# Reading a nanobody interface with an anti-sigma factor antagonist

A serine perched at the start of a helix is the landmark of this site on the target, an anti-sigma factor antagonist from Gammaproteobacteria. The binder is a nanobody, with loops CDR1, CDR2 and CDR3 set on a supporting framework.

Target sequence: MNIQTTINRDQSLMRLNGRFDFNSHKTFRETYQQLLDDDSVKEIALDLAQVEYLDSSALGMLLQLKEKADSKRKVIKLKNCSQLARDVLAIANFDKLFEIS

Starting binder: QVQLQESGGGLVQPGGSLRLSCAASGFTFSDYVESWVRQAPGEGREWVSTIIWSVGESYYADSVKGRFTIARDNVKNTLYLLMDSLKSDDTAVYYCARIVLGYSPKEYWGQGTQVTVSS

Predicted starting complex, target first:
Amino acid sequence: MNIQTTINRDQSLMRLNGRFDFNSHKTFRETYQQLLDDDSVKEIALDLAQVEYLDSSALGMLLQLKEKADSKRKVIKLKNCSQLARDVLAIANFDKLFEIS
Amino acid sequence: QVQLQESGGGLVQPGGSLRLSCAASGFTFSDYVESWVRQAPGEGREWVSTIIWSVGESYYADSVKGRFTIARDNVKNTLYLLMDSLKSDDTAVYYCARIVLGYSPKEYWGQGTQVTVSS
Repeated sequence: MNIQTTINRDQSLMRLNGRFDFNSHKTFRETYQQLLDDDSVKEIALDLAQVEYLDSSALGMLLQLKEKADSKRKVIKLKNCSQLARDVLAIANFDKLFEIS
Repeated sequence: QVQLQESGGGLVQPGGSLRLSCAASGFTFSDYVESWVRQAPGEGREWVSTIIWSVGESYYADSVKGRFTIARDNVKNTLYLLMDSLKSDDTAVYYCARIVLGYSPKEYWGQGTQVTVSS
């Protein structure tokens, strides 16, 4: 999985491309940690348009991100989900935890 | 072939406790999450809690946070819901669900167990 990051003022975007699974753990964590540590960033949006697969490990990584972001008062948004990603996130009731658009 | 069977429901007074069990059998898949969902009379289904066993994470609806605990016994292949400080609003049929992940995710549901909280 590849991640492209952009920052515009207090809003950041992580554009994920490929499989969001256990093998993505290091890349995902290292990328979001940089944004969490940036005091100017207030929002982290994940663009999931190019994510073709999510497993239970990916769901766990999203929960960890949310918990860490909440502790730093940063907002997490999930954007542009593919139909597969929408189905997985809905089945896991992530629409109760995340803003999904 | 695959089955989820809830048990442990019953009548309890407000402030009481119950433990629900959901025994799973016949499953061959390894990547899944598990949930408890409840339905009160005349209402739609309300999500209660989910556990992602593979990473040891669980999360709860606001209405039950701090009172309910979701847990799993992997040896018995059994999901639990530990309910404390029960209120009349918790009266419902409780269903367990297993969501098998993959390229074609599938939901499997039990038949439910009745919980009644009444003075």

All effects on binding described here, like the structures behind them, are computed by a predictive model and not measured in a laboratory. Each trial makes one swap in the incumbent, the best design so far. Numbering runs sequentially along each chain and follows no antibody scheme. Target residues are always labelled as such, and all others belong to the binder.

## Trial 1: Y59W

Q: What happens when Y59W replaces a CDR2 tyrosine with the larger tryptophan?

A: Predicted affinity falls. Y59 rests against target L63, F94 and L97 and hydrogen-bonds to the backbone of target A92. Tryptophan keeps target L63 and F94 but gives up the rest, and E107 loses touch with target I91. A larger ring apparently cannot make up for those losses.

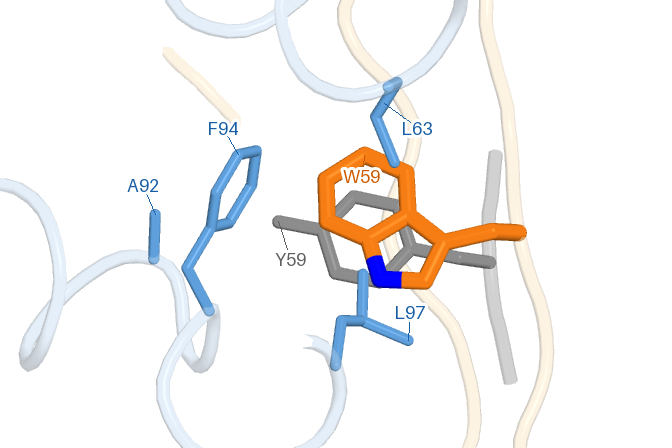
Y59W beside target L63, A92, F94 and L97, with the old side chain gray, the new one orange and target residues blue. The close-ups each come from a single predicted structure, whose polar contacts are dashed; only those that persist from model to model count as bonds in the text.

## Trial 2: D31K

Q: How does reversing a charge in CDR1 with D31K fare?

A: It brings a large predicted loss. D31 lies against target S56 and hydrogen-bonds to both its side chain and its backbone. With lysine, the model cannot place the binder reliably, so there are no new contacts to read. Aspartate often accepts hydrogen bonds at the start of a helix, a job that lysine's side chain cannot do, and this probably matters here.

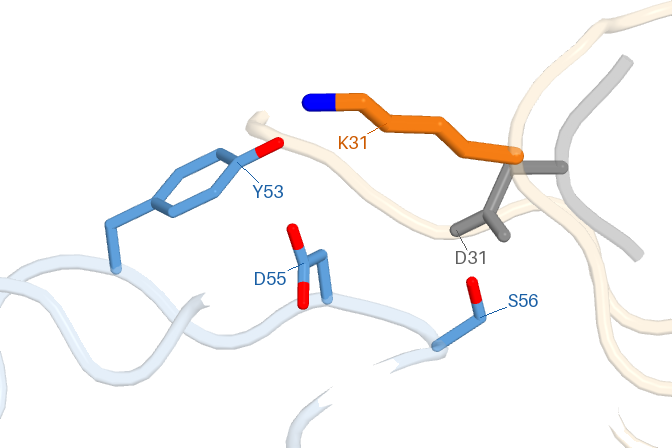
D31K with target Y53, D55 and S56.

## Trial 3: T50V

Q: T50V trades a hydroxyl for a methyl group in CDR2. Does that matter?

A: Computed binding goes down sharply. T50 only grazes target A92, while valine grazes target L63. V33 and I52 pick up contacts, but Y59 loses its backbone hydrogen bond and its hold on target F94 and L97. Threonine may help position its neighbours despite touching so little itself.

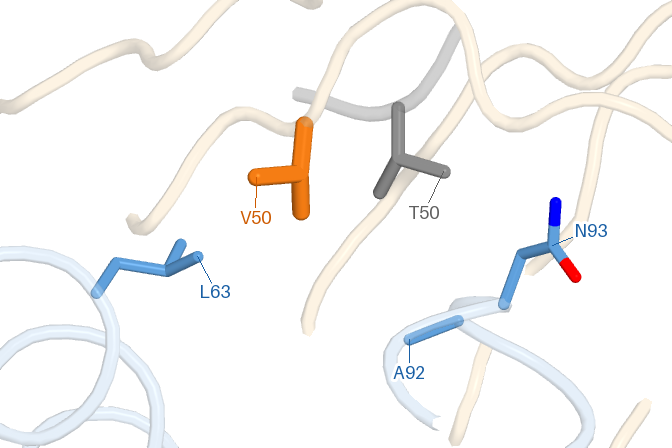
T50V near target L63, A92 and N93.

## Trial 4: E107D

Q: What does shortening an acidic CDR3 side chain with E107D do?

A: The swap is disfavored by the calculation. Both glutamate and aspartate lie against target I91, so the contacts do not explain the difference.

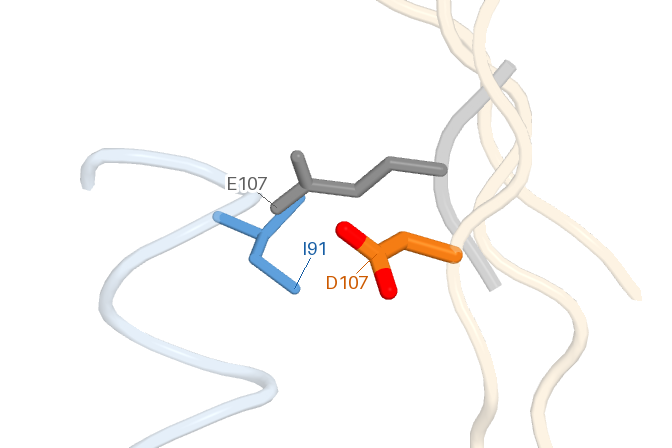
E107D beside target I91.

## Trial 5: Y59F

Q: Y59F removes only the hydroxyl from the CDR2 tyrosine. What follows?

A: Predicted binding is weaker. Phenylalanine preserves the ring's contacts with target L63, F94 and L97, but cannot hydrogen-bond to the backbone of target A92. Since no other contact changes, this is good evidence that the bond contributes.

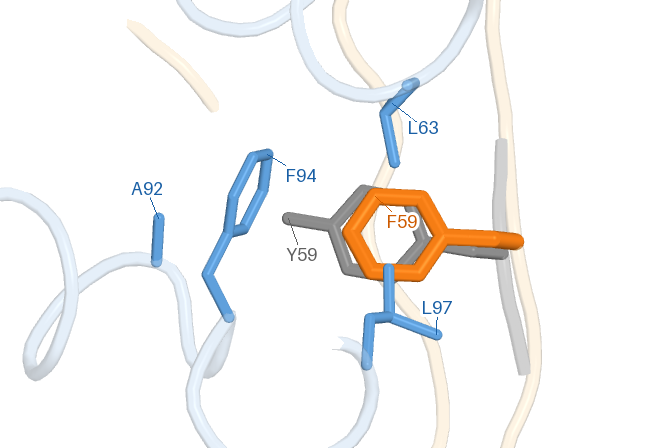
Y59F among target L63, A92, F94 and L97.

## Trial 6: E107V

Q: What comes of E107V, which puts a small hydrophobic residue in place of the CDR3 glutamate?

A: Predicted affinity rises, and this design becomes the incumbent. Valine keeps the contact with target I91 and adds target V88. Elsewhere, D31 meets target D55 and V33 meets target S56 and L59, although Y59 leaves target F94. This nonpolar helix face seems to suit a hydrocarbon side chain better than either acid, since a charge is costly to shield from water.

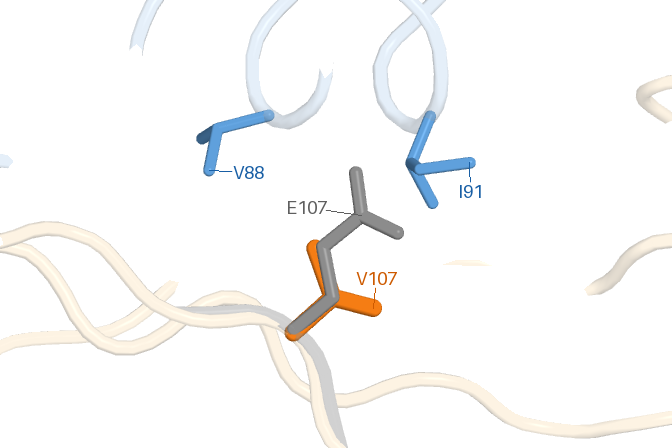
E107V with target V88 and I91, the old binder overlaid on the new pose.

## Trial 7: P105I

Q: How does the design respond when P105I replaces a CDR3 proline with isoleucine?

A: Predicted binding is much weaker. P105 sits on target V88, and isoleucine extends that contact to target L84 and D87. However, S35 loses its hydrogen bond to the backbone of target I91, I99 leaves target V88, and Y103 leaves target E52. Isoleucine branches close to the backbone, and that bulk may push its neighbours out of place.

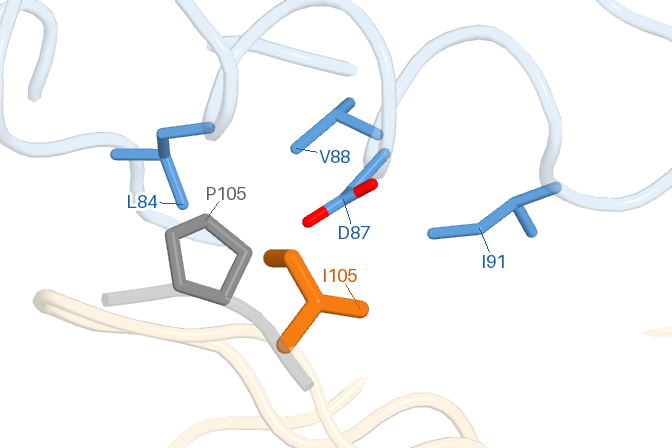
P105I against target L84, D87, V88 and I91.

## Trial 8: S54Y

Q: What is the effect of S54Y, from a small hydroxyl-bearing residue to a large one in CDR2?

A: Computed binding goes down. S54 hydrogen-bonds to target S56, whereas tyrosine leans on target F22. Its hydroxyl probably sits too far out to make the same bond, and the aromatic contact does not appear to compensate.

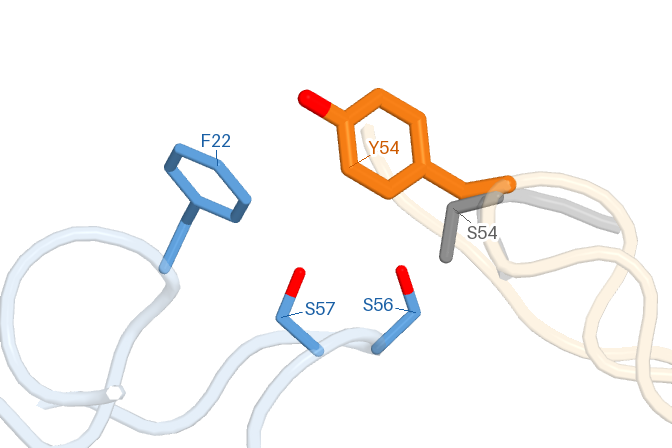
S54Y with target F22, S56 and S57.

## Trial 9: G102E

Q: G102E gives a CDR3 glycine an acidic side chain. What results?

A: The result is a predicted loss. G102 forms a backbone-to-backbone hydrogen bond with target L54, while glutamate finds no lasting contact. W47 and Y59 gain contacts, but D31 and V33 lose some, the S35 hydrogen bond disappears, and E57 approaches the like-charged target E67. Glycine may permit a loop shape that brings the backbones together.

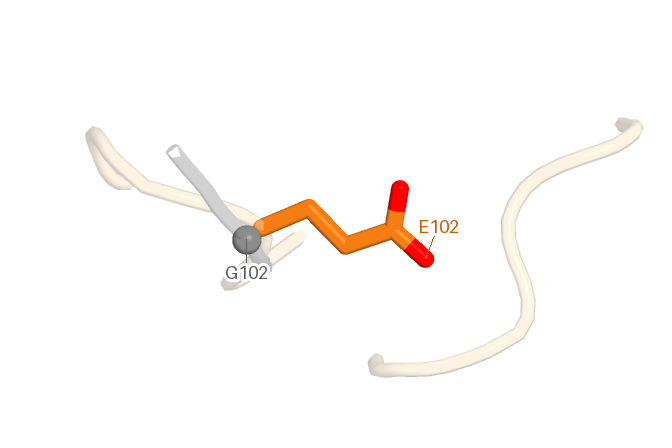
G102E, the old binder overlaid on the new pose, with no target residue near enough to draw.

## Trial 10: V55Q

Q: What happens when V55Q makes a CDR2 valine longer and polar?

A: Predicted affinity falls steeply. V55 just brushes target S57 and G60, and glutamine settles more firmly against target S57. The contacts leave so large a drop unexplained, though partly burying an amide without a hydrogen-bond partner is one possible cost.

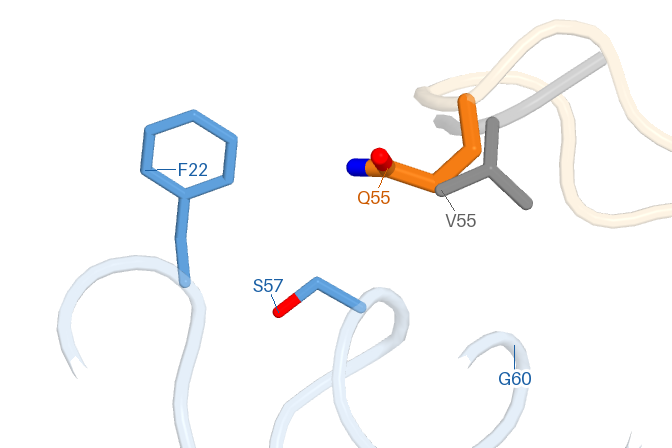
V55Q near target F22, S57 and G60.

## Trial 11: G102S

Q: How does G102S, with a small polar side chain at the CDR3 glycine, compare with the incumbent?

A: The calculation disfavors it. Serine lightly touches target Y53 and L84, but the backbone bond to target L54 is gone. The S35 hydrogen bond and the V33 contacts go too, despite new contacts from W47, Y59 and L101. Together with G102E, this suggests that even a small side chain disturbs the loop.

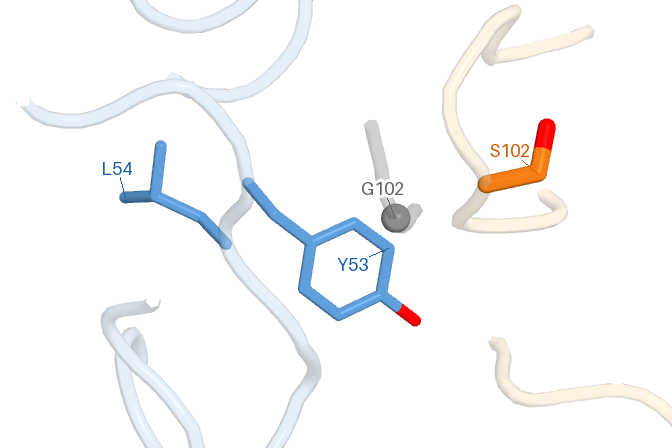
G102S beside target Y53 and L54.

## Trial 12: T50I

Q: What does T50I, a larger and nonpolar replacement for the CDR2 threonine, do?

A: It produces a large predicted loss. T50 skims target I91 and A92, whereas isoleucine presses on target F94. W47 and L101 also gain contacts, but D31 leaves target D55, and both S35 and Y59 lose their bonds to the target backbone. As with valine, removing threonine's hydroxyl seems to upset the surrounding polar contacts.

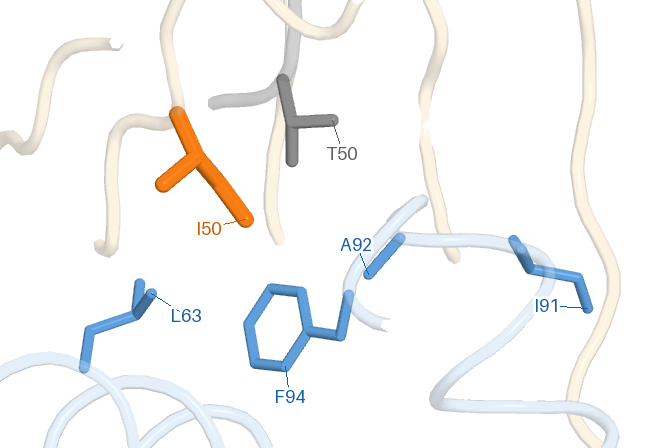
T50I among target L63, I91, A92 and F94.

## Trial 13: Y59K

Q: Y59K exchanges the CDR2 tyrosine for a flexible, positively charged residue. How does it fare?

A: Computed binding goes far down. Lysine still reaches target L63 but lacks the bond to target A92, and D31 slips off target D55. Tryptophan, phenylalanine and lysine all forfeit that bond, and lysine may pay extra for placing a charge by a nonpolar surface.

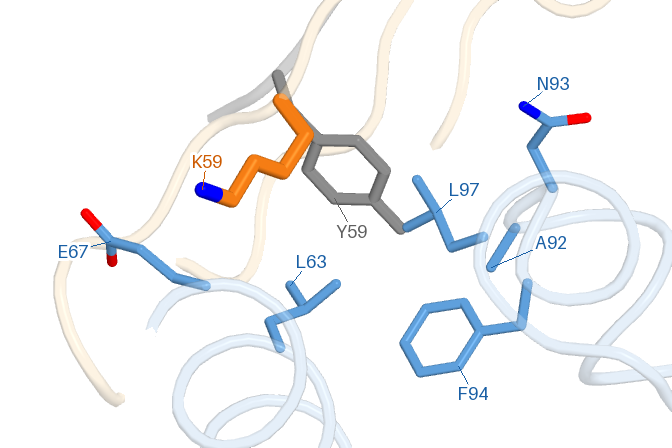
Y59K with nearby target residues including L63, E67, A92 and F94.

## Trial 14: I52Y

Q: What follows when I52Y puts an aromatic ring in place of a CDR2 isoleucine?

A: The swap is strongly disfavored by the calculation. I52 nestles against target S56 and L59. Tyrosine contacts target L59 and L63, farther along the helix, and Y59 loses its bond to target A92. The new ring probably crowds Y59, which also uses target L63.

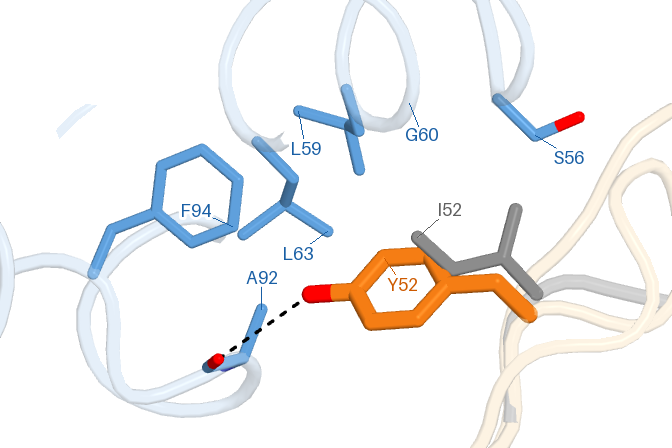
I52Y with nearby target residues including S56, L59, L63 and A92.

## Trial 15: E57I

Q: What is the effect of E57I, which turns a CDR2 glutamate hydrophobic?

A: It gives a predicted gain and joins E107V in the incumbent. E57 has no stable contact with the target, and isoleucine only brushes target G60 and L63. Such light contact explains little by itself. Removing a negative charge may also help, since E57 comes close to target E67 in the G102E model.

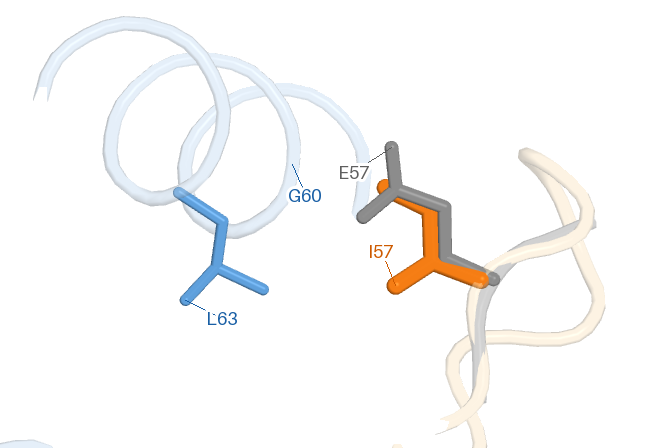
E57I near target G60 and L63.

## Trial 16: L101Y

Q: How does the design respond to L101Y, from leucine to tyrosine in CDR3?

A: Predicted affinity falls a long way. L101 fits against target L54, D55, S56 and L59. Tyrosine keeps all of these and adds target V88, while V55 gains target S57. Yet S35 no longer rests on target I91, and W47 and I99 part from target A92. The ring may wedge the binder away from that helix.

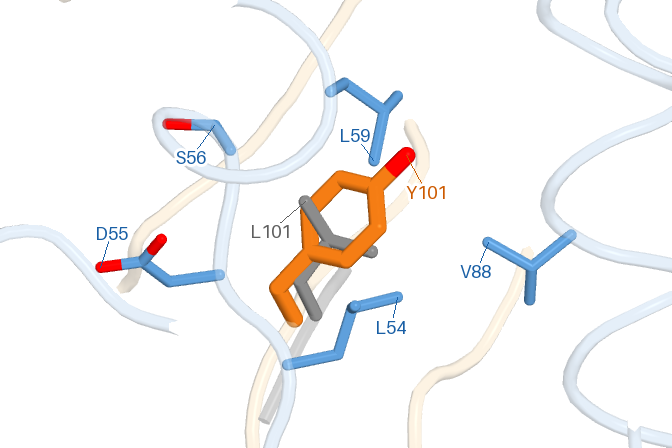
L101Y among target L54, D55, S56, L59 and V88.

## Trial 17: I99M

Q: I99M replaces a branched hydrophobic residue in CDR3 with an unbranched one. What changes?

A: Predicted binding is essentially unchanged, so the incumbent keeps I99. Both side chains contact target V88, I91 and A92. V55, P105 and V107 gain contacts, while W47 loses target A92. Either shape appears to cover this patch adequately.

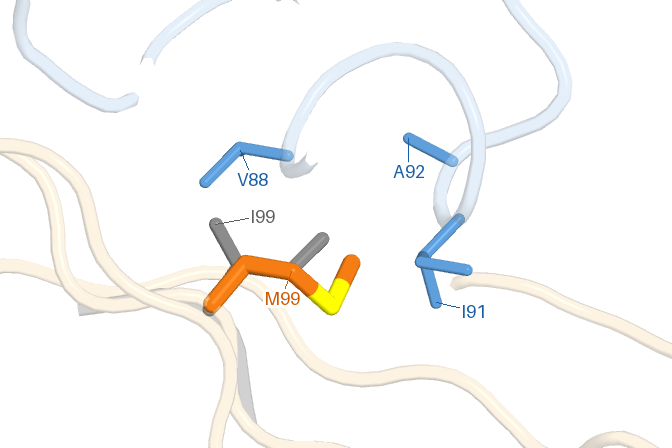
I99M against target V88, I91 and A92.

## Trial 18: P105M

Q: What comes of replacing the CDR3 proline with methionine in P105M?

A: Predicted binding is stronger, and the swap enters the incumbent. Where proline meets only target V88, methionine also reaches target L54, A85 and L89. V55 gains target S57, though I99 loses target A92 and Y103 loses target E52. The flexible, unbranched chain seems to enter a hydrophobic recess that isoleucine misses, and it leaves the S35 hydrogen bond intact.

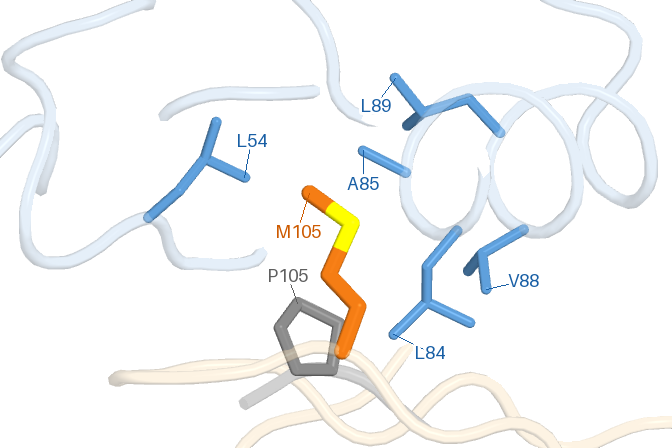
P105M among target L54, L84, A85, V88 and L89.

## The resulting design

The best design carries E107V, E57I and P105M, which together give a large predicted gain over the starting binder.

Final binder: QVQLQESGGGLVQPGGSLRLSCAASGFTFSDYVESWVRQAPGEGREWVSTIIWSVGISYYADSVKGRFTIARDNVKNTLYLLMDSLKSDDTAVYYCARIVLGYSMKVYWGQGTQVTVSS

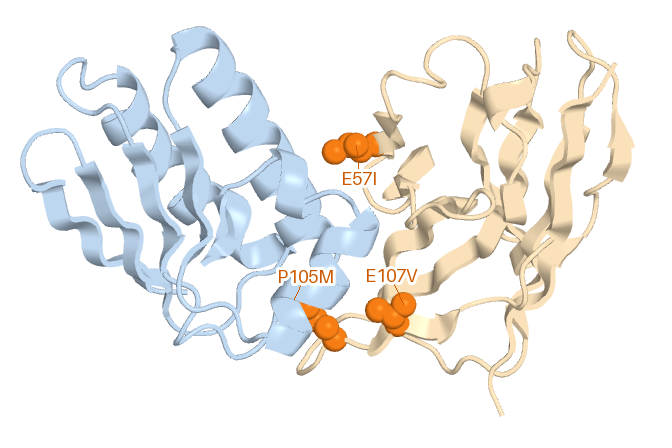
The whole final complex, with the target pale blue, the binder pale orange and the side chains changed by E57I, P105M and E107V as orange spheres.

## What this target wants from a binder

The predictions favor short polar side chains around target S56, with D31 and S54 supplying the hydrogen bonds. They also favor preserving bonds to the target backbone: tyrosine at binder position 59 for target A92, and glycine at 102 for target L54. S35 bonds to the backbone of target I91 and Y103 to target R19, though neither is tested directly.

Around these anchors, the calculation prefers nonpolar side chains of the right shape. The target surface around V88, L89 and I91 suits valine at binder position 107, methionine at 105, and isoleucine or methionine at 99. The target helix running from S56 to L63 suits the binder's aliphatic I52, V55, I57 and L101.

The predictions disfavor tyrosine at binder positions 52, 54 and 101, lysine at 31 and 59, acids at 57 and 107, glutamine at 55, isoleucine at 105, and valine or isoleucine in place of T50. Added hydrophobic contact is favored here only when the existing hydrogen bonds survive it.